The target is immunity protein 50 from Paenibacillus, or possibly one domain of it. Its binding site is formed mainly by β-strands, on which aromatic and aliphatic side chains lie among charged ones. The binder is a nanobody of 126 residues, numbered sequentially along the chain rather than by an antibody convention.

Target sequence: MNFIRNFQLISEKISTPIREIDFKFVSSIRYYIDYNKHYDEVSFLEVGYVLEPALEKQRYQVLLGFSEVTLLNLSGFGGSFNQLVGFKINDMKDRNWEANQRYHVHDYENDVMSFYCKTIEVLSIKTIS

Starting nanobody: QVQLVESGGGLVQAGGSLRLSCAASGRTYTIRAMGWFRQAQGKEREFVATIRWFGSITYYTNSVKGRFTISRDDATNTVYLQMNSLKPEDTAIYYCAAALEPRLRTYNREDKYDYWGQGTQVTVSS

Structure prediction before any mutation:
Amino acid sequence: MNFIRNFQLISEKISTPIREIDFKFVSSIRYYIDYNKHYDEVSFLEVGYVLEPALEKQRYQVLLGFSEVTLLNLSGFGGSFNQLVGFKINDMKDRNWEANQRYHVHDYENDVMSFYCKTIEVLSIKTIS
Amino acid sequence: QVQLVESGGGLVQAGGSLRLSCAASGRTYTIRAMGWFRQAQGKEREFVATIRWFGSITYYTNSVKGRFTISRDDATNTVYLQMNSLKPEDTAIYYCAAALEPRLRTYNREDKYDYWGQGTQVTVSS
Repeated sequence: MNFIRNFQLISEKISTPIREIDFKFVSSIRYYIDYNKHYDEVSFLEVGYVLEPALEKQRYQVLLGFSEVTLLNLSGFGGSFNQLVGFKINDMKDRNWEANQRYHVHDYENDVMSFYCKTIEVLSIKTIS
Repeated sequence: QVQLVESGGGLVQAGGSLRLSCAASGRTYTIRAMGWFRQAQGKEREFVATIRWFGSITYYTNSVKGRFTISRDDATNTVYLQMNSLKPEDTAIYYCAAALEPRLRTYNREDKYDYWGQGTQVTVSS
């Protein structure tokens, strides 16, 4: 996942290579409008994911930040169990797209969250006991 | 739950440079922004600079633009303030602050920062 900024925060903490299938649940979501590097007001989304690596008993909470979010859809989201099935990050550069819609993030089997964004960044990681 | 420790303060001649560091420990995964404030003797504490974690977006008070640079180490939860072309009016106690919310729209408000360091003295002699 070399397209994710600050991915070393994950690779330094989790000994096994992380894949999209290891993203099991959404634990938090935070939407806000703030300034980008050009001081334009744009949408940001921070999503807490629960990761369950296949060969480990340890679980992790990873906070991902998504910049310049558009077309955010939430469906059936709520309660204490927001399971991702078919979690995928698609690079849209080979399609007719706007510069801020570089990535499409969704869980296509459960379809609980879908959006487009410009950049993806690891904001934090912690071990969950 | 977050501890902030400043270092790098001291005495420097006008025109000189100094680099402040702020190391965060504890529940550092909760931090969304870190910044610097300063308080000169007999004055109210004032905003200096802030950096938002997401995107590493920076903001400065006008009197330090072009002279001071805030930066962070992606791996260590440490924030730096590089202070160049120092003036006697930069003399103050410098405080590191951390926010749990990315407050760039309200970046200069003390009440939007959740954790504070103890301060480090910077003295610029003429």

All structures and effects on binding described here are computed, and none is measured. Each variant is compared with its parent, the best design up to that point. Changed residues always belong to the binder, and their contact partners to the target.

The first variant is R52F+E101D+R105W. Arg52 in CDR2 forms a salt bridge with target Asp34, hydrogen-bonds to the Tyr35 backbone and lies against Phe44. In CDR3, Glu101 pairs with target Arg30, and Arg105 with Glu41. Set against the parent, the variant is predicted to bind far more weakly. No reliable pose emerges. Aromatic rings cannot replace the two arginine salt bridges, a plausible cause, although the changes are not separated.

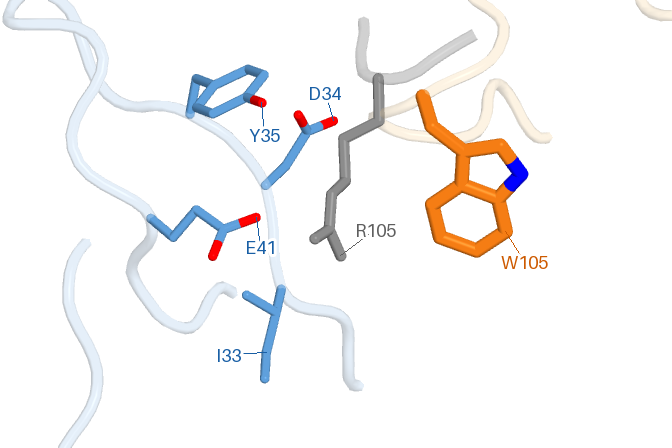
R105W, overlaid on the parent's pose near target Asp34, Tyr35 and Glu41, with the old side chain gray, the new one orange and target residues blue. Here and below, any dashes link polar atoms that lie close in one sampled model; some don't hold up in repeat predictions, and the text doesn't count them.

In R32K+Y59Q+L100I+R105L, Arg32 of CDR1 gives way to lysine where it pairs with target Glu46, close to the like charge of Arg30. Tyr59 rests on target Tyr39, Leu100 grazes Arg30, and Arg105 contacts Tyr35 and Glu41. Introduced into the binder, these changes compromise predicted affinity. The placement is uncertain, but leucine cannot pair with Glu41, and lysine offers fewer hydrogen bonds than arginine.

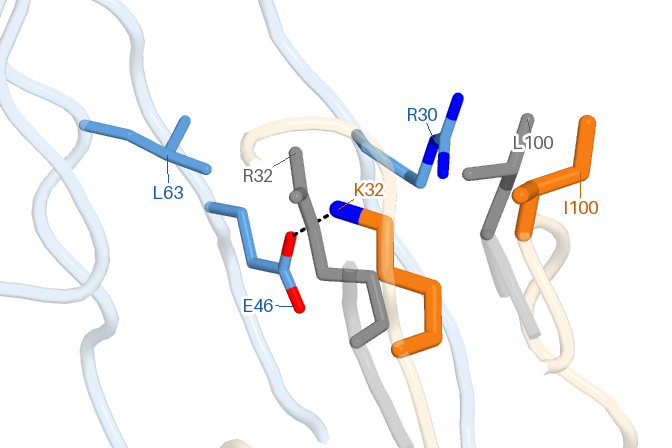
R32K and L100I beside target Arg30, Glu46 and Leu63.

F54H+P102R alters Phe54 in CDR2, which covers target Phe44, Gly65, Phe66, Ser67, Glu121 and Leu123, and Pro102 in CDR3, which sits against Tyr32. Introduced into the parent, the pair produces a large predicted loss in binding. The complex is not modelled with confidence. Polar histidine may suit this largely nonpolar patch poorly, but the arginine could also be responsible.

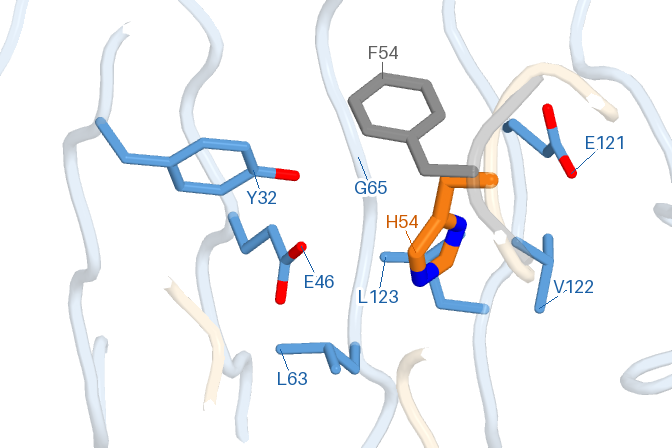
F54H, overlaid on the parent's pose near target Gly65, Glu121 and Leu123.

P102R alone replaces only the proline against target Tyr32. Set against the parent, its predicted binding is inferior, again without a dependable pose. A long cation may be hard to accommodate near target Arg30. The loss is smaller than that of the preceding pair, suggesting that F54H carries a cost of its own.

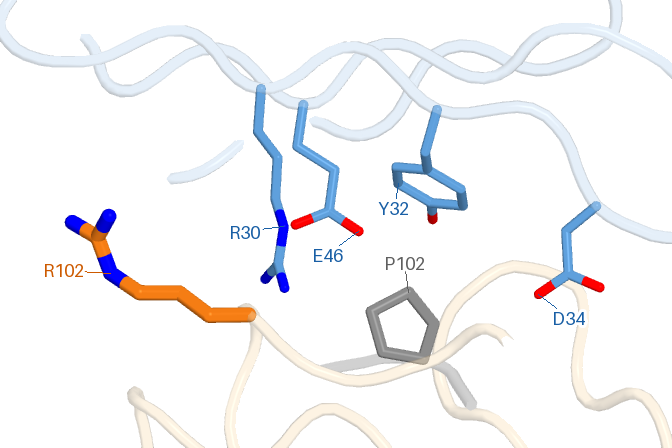
P102R, overlaid on the parent's pose near target Arg30, Tyr32, Asp34 and Glu46.

W53F shrinks a CDR2 tryptophan that makes only glancing contact with target Glu121 and Leu123. Introduced into the binder, it improves predicted affinity, and the variant becomes the parent. Phe53 merely brushes Glu121, so the contacts do not explain the gain.

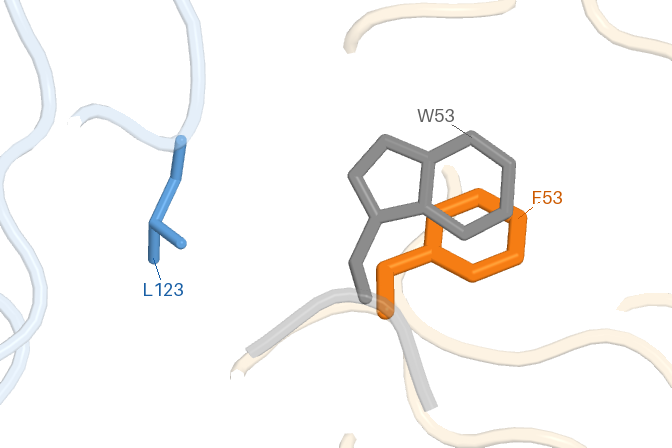
W53F beside target Leu123.

R32E+R52W+Y59F+R105Y replaces the arginines paired with target Glu46, Asp34 and Glu41, along with the tyrosine against Tyr39. Introduced into the parent, the set produces a large loss in computed binding. No credible pose is found. Three salt bridges become impossible, and Glu32 would probably be repelled by target Glu46.

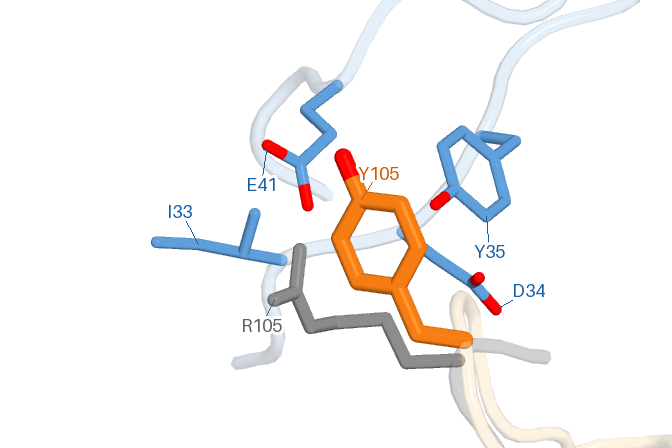
R105Y, overlaid on the parent's pose near target Asp34, Tyr35 and Glu41.

R52G+G55H removes the side chain engaging target Asp34, Tyr35 and Phe44, and adds one at Gly55, whose backbone hydrogen-bonds to Glu121. Against the parent, predicted binding is far inferior, and the pose is unresolved. Glycine can supply none of the arginine's side-chain interactions, which may account for the loss, though the histidine's share is unknown.

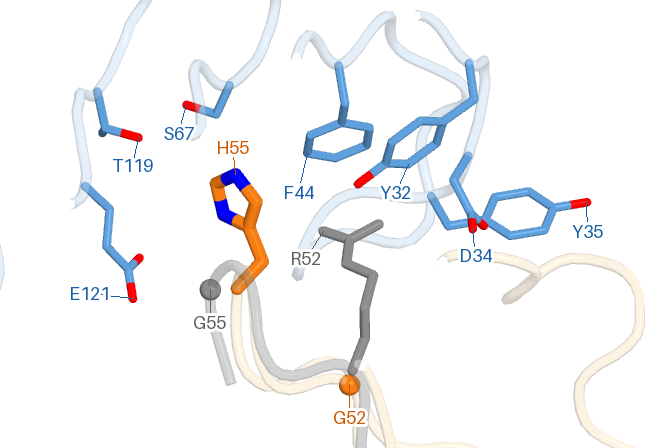
R52G and G55H near target Asp34, Tyr35, Phe44 and Glu121.

G55L+I57V+E101D changes the same glycine, together with Ile57, which touches target Asn36, and Glu101, the partner of Arg30. In the binder, the combination improves expected affinity, and all three changes are carried forward. Leu55 now lies against target Asn36, Phe44 and Ser67, Val57 reaches Asn36, Lys37 and Tyr39, and Asp101 retains the salt bridge. Leucine plausibly covers surface that glycine leaves bare, but its contribution is not isolated.

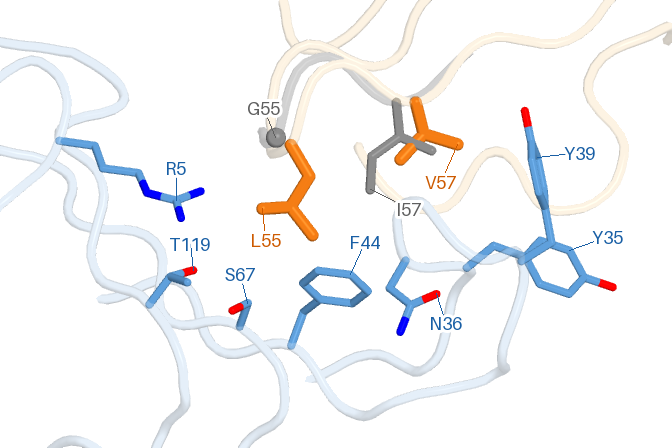
G55L and I57V near target Asn36, Tyr39, Phe44 and Ser67.

R103T+T106G acts in CDR3, where Arg103 leans on target Tyr32 and Thr106 has no persistent partner. Introduced into the parent, it produces a predicted gain in binding and is retained. Thr103 keeps the Tyr32 contact, Gly106 remains free of the target, and binder Asp101 loses its salt bridge to Arg30. The contacts offer no clear explanation, although a shorter side chain or a more flexible loop may fit better.

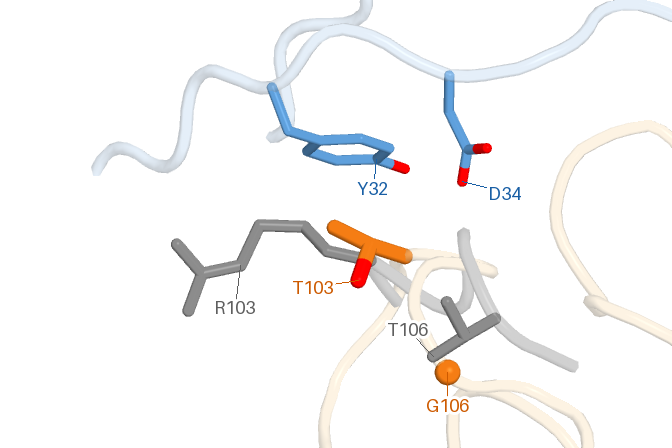
R103T and T106G near target Tyr32 and Asp34.

Y29R+F54L+L100T+L104M involves Tyr29 against target Lys126, Phe54 on the patch around Phe44 and Leu123, and Leu100 at the fringe of Arg30. Leu104 contacts target Asp34 and also bonds to it through the backbone. Set against the parent, the variant is predicted to bind much less well. It cannot be placed reliably. Arg29 might be repelled by target Lys126, but no single change can be blamed.

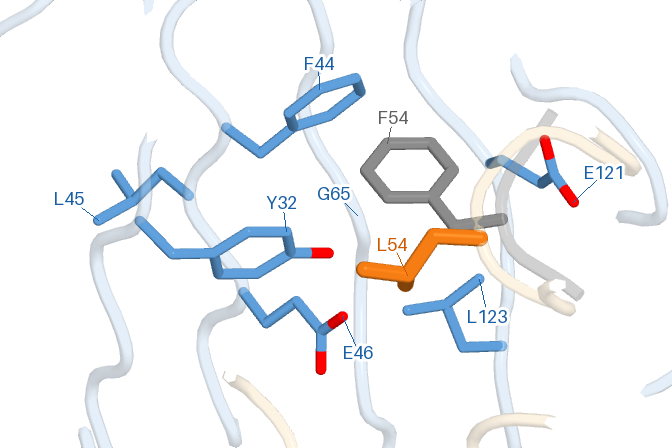
F54L, overlaid on the parent's pose near target Phe44, Gly65, Glu121 and Leu123.

R32Q+Y59R+L100M+L104R replaces the residues that meet target Glu46, Tyr39, Arg30 and Asp34, respectively. Introduced into the binder, it severely compromises predicted affinity, leaving the pose in doubt. Neutral glutamine cannot keep the salt bridge to Glu46, which is one possible cause among several.

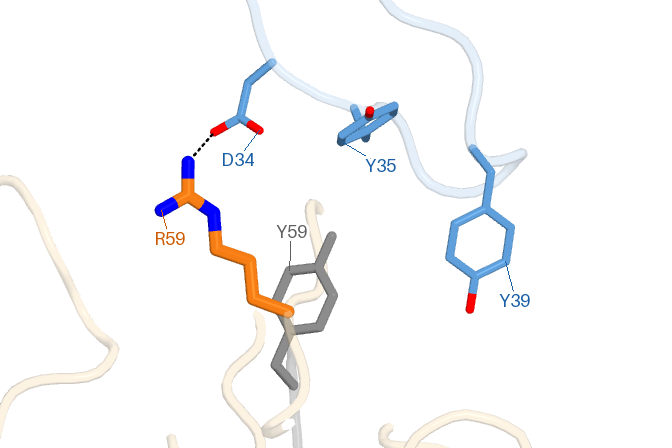
Y59R near target Asp34, Tyr35 and Tyr39.

R52I+L55I+Y59L+R105E alters the arginines paired with target Asp34 and Glu41, the latter also bonded to the Ile33 backbone. It further changes Leu55, against target Asn36, Phe44 and Ser67, and Tyr59, against Tyr39. In the parent, these changes produce a large predicted loss in binding. No trustworthy complex results. Both salt bridges are forfeited, and Glu105 would probably face another carboxylate.

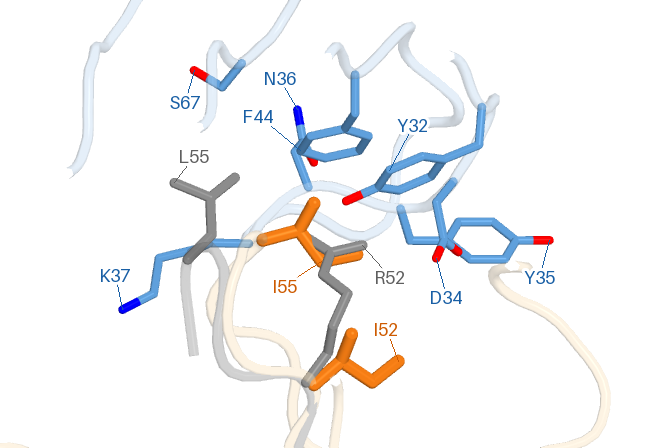
L55I and R52I, overlaid on the parent's pose near target Asp34, Asn36, Phe44 and Ser67.

A33G+F54L+Y59R+P102G changes Ala33, which has no stable contact, Phe54 on the Phe44 patch, and Tyr59 against target Tyr39. Pro102 by now touches target Arg30, Tyr32 and Glu46. Set against the parent, the variant shows superior predicted binding and replaces it. Leu54 keeps target Phe44, Gly65, Glu121 and Leu123, Arg59 lies along Tyr39, Gly102 only skims Asp34, and Gly33 makes no lasting contact. Elsewhere in the binder, Asp101 regains its salt bridge and adds a backbone hydrogen bond to target Arg30, while the Leu55 backbone bonds to Glu121 and Thr58 loses its bond to Tyr39. The glycines may let the loops settle differently. F54L and Y59R are evidently tolerated here, so their earlier partners may explain those losses.

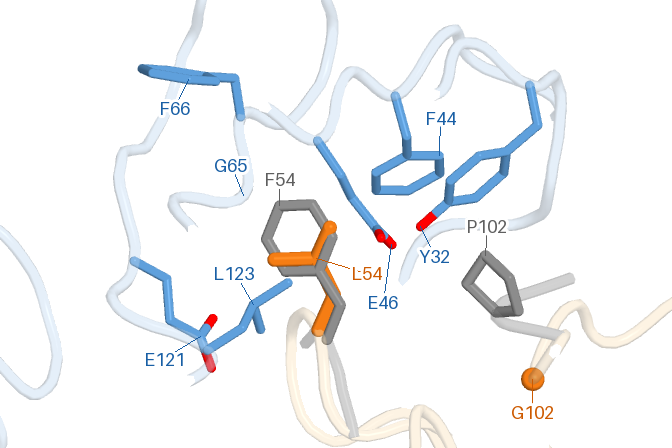
F54L and P102G near target Tyr32, Phe44, Glu46 and Leu123.

R59F+L100S exchanges the arginine along target Tyr39 and the leucine that grazes Arg30. In the binder, predicted affinity is essentially conserved, and the parent stands. Phe59 touches both Tyr35 and Tyr39 of the target, while Ser100 has no steady partner. Binder Thr58 recovers its hydrogen bond, but Thr103 loses contact with target Asp34. Position 59 appears to accept either a ring or a long cationic side chain.

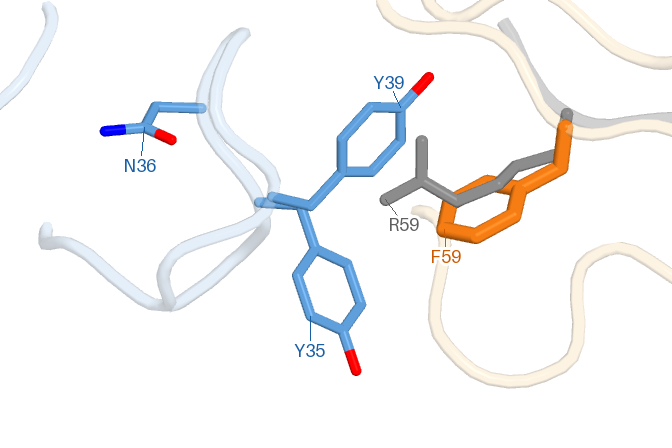
R59F near target Tyr35, Asn36 and Tyr39.

R32N shortens and neutralizes the arginine that pairs with target Glu46 beside Arg30. Introduced into the parent, it produces a large predicted loss in binding. Asn32 hardly reaches target Arg30, Glu46 or Leu63, and a new hydrogen bond from binder Tyr29 to Lys126 does not compensate. This single change suggests that the salt bridge is worth more than any relief from the nearby like charge.

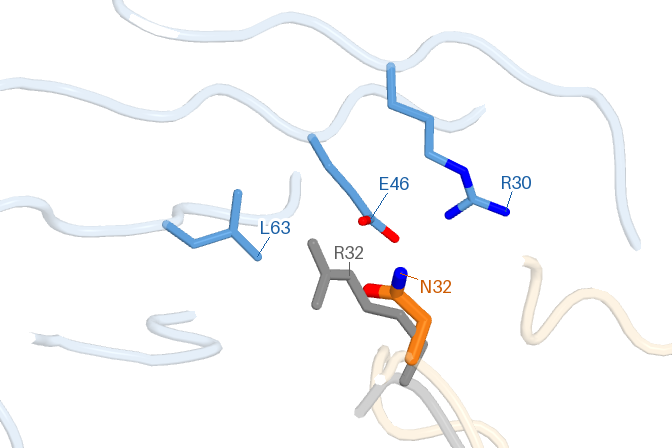
R32N near target Arg30, Glu46 and Leu63.

D101Y replaces the aspartate that holds target Arg30 by a salt bridge and a backbone hydrogen bond. Against the parent, computed binding is far inferior. Tyr101 keeps the backbone bond and rests against Arg30, but the charge pairing disappears. Binder Thr103 trades its packing against target Tyr32 and Asp34 for a hydrogen bond to Asp34, and Tyr29 and Leu55 also gain bonds. Because R103T+T106G is favored despite losing the same salt bridge, the ring's disturbance of the loop may matter as well as the lost charge.

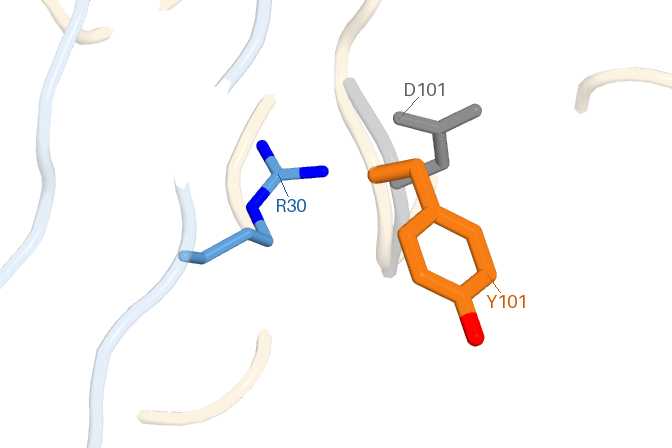
D101Y beside target Arg30.

R32F+L55Y+L104N changes the partner of target Glu46, the leucine against Asn36, Phe44 and Ser67, and the leucine against Asp34 and Tyr35. Introduced into the binder, it sharply lowers expected affinity. The pose is indeterminate. Removal of Arg32 could suffice, given R32N, and tyrosine may also be too large at position 55.

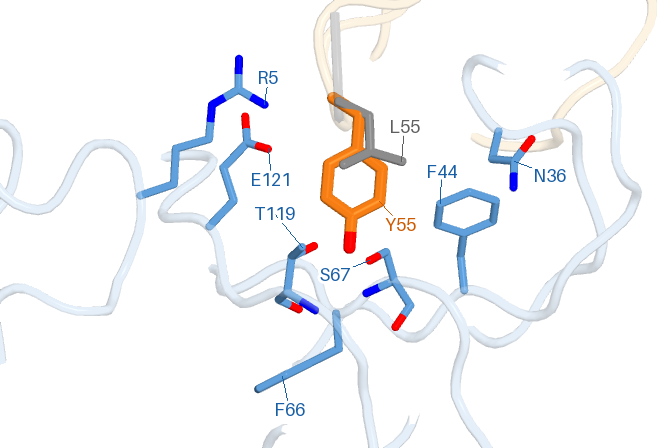
L55Y, overlaid on the parent's pose near target Asn36, Phe44, Ser67 and Glu121.

R59I+T103R+L104N alters Arg59 along target Tyr39, Thr103 against Tyr32 and Asp34, and Leu104 against Asp34 and Tyr35. In the parent, it produces a large predicted loss in binding, with no convincing pose. Restoring the long arginine and making position 104 polar may disturb the fit of CDR3, but neither effect is separated from R59I.

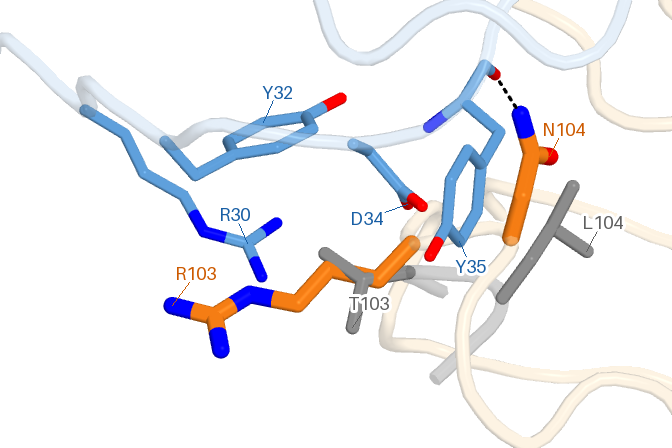
T103R and L104N near target Arg30, Tyr32, Asp34 and Tyr35.

The best design overall carries A33G+W53F+F54L+G55L+I57V+Y59R+E101D+P102G+R103T+T106G. Its interface is modelled with confidence, and it is predicted to bind far better than the starting nanobody.

Final sequence: QVQLVESGGGLVQAGGSLRLSCAASGRTYTIRGMGWFRQAQGKEREFVATIRFLLSVTRYTNSVKGRFTISRDDATNTVYLQMNSLKPEDTAIYYCAAALDGTLRGYNREDKYDYWGQGTQVTVSS

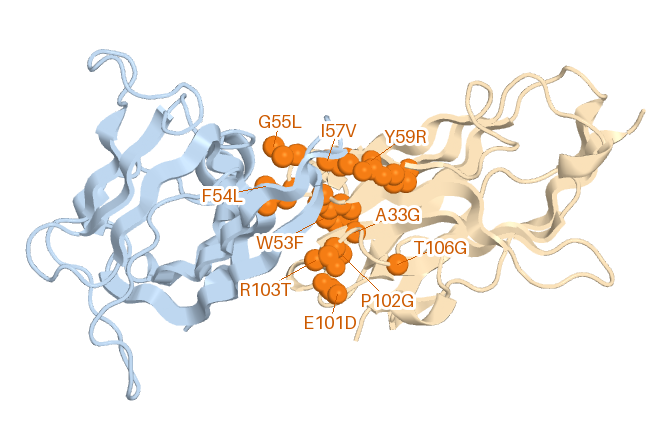
The final complex, with the target pale blue, the binder pale orange and side chains that differ from the start as orange spheres.

The predictions favor a binder that complements this target's charges. Binder Arg32 opposite Glu46 and an acidic residue at 101 opposite Arg30 have the most direct support, from single changes. Binder Arg52 and Arg105, paired with target Asp34 and Glu41, also appear worth keeping, since every variant lacking either fares worse, though always alongside other changes.

Among these salt bridges, the predictions favor moderately sized nonpolar side chains: leucine or phenylalanine at 54 over target Phe44 and Leu123, leucine at 55, valine at 57, and leucine at 104 against Asp34 and Tyr35. Phenylalanine is preferred to tryptophan at 53, position 59 accommodates arginine or an aromatic ring against target Tyr39, and the favored CDR3 has small residues at 102, 103 and 106. The predictions disfavor neutralizing or reversing the paired charges, tyrosine at 101, arginine at 102 and probably histidine at 54.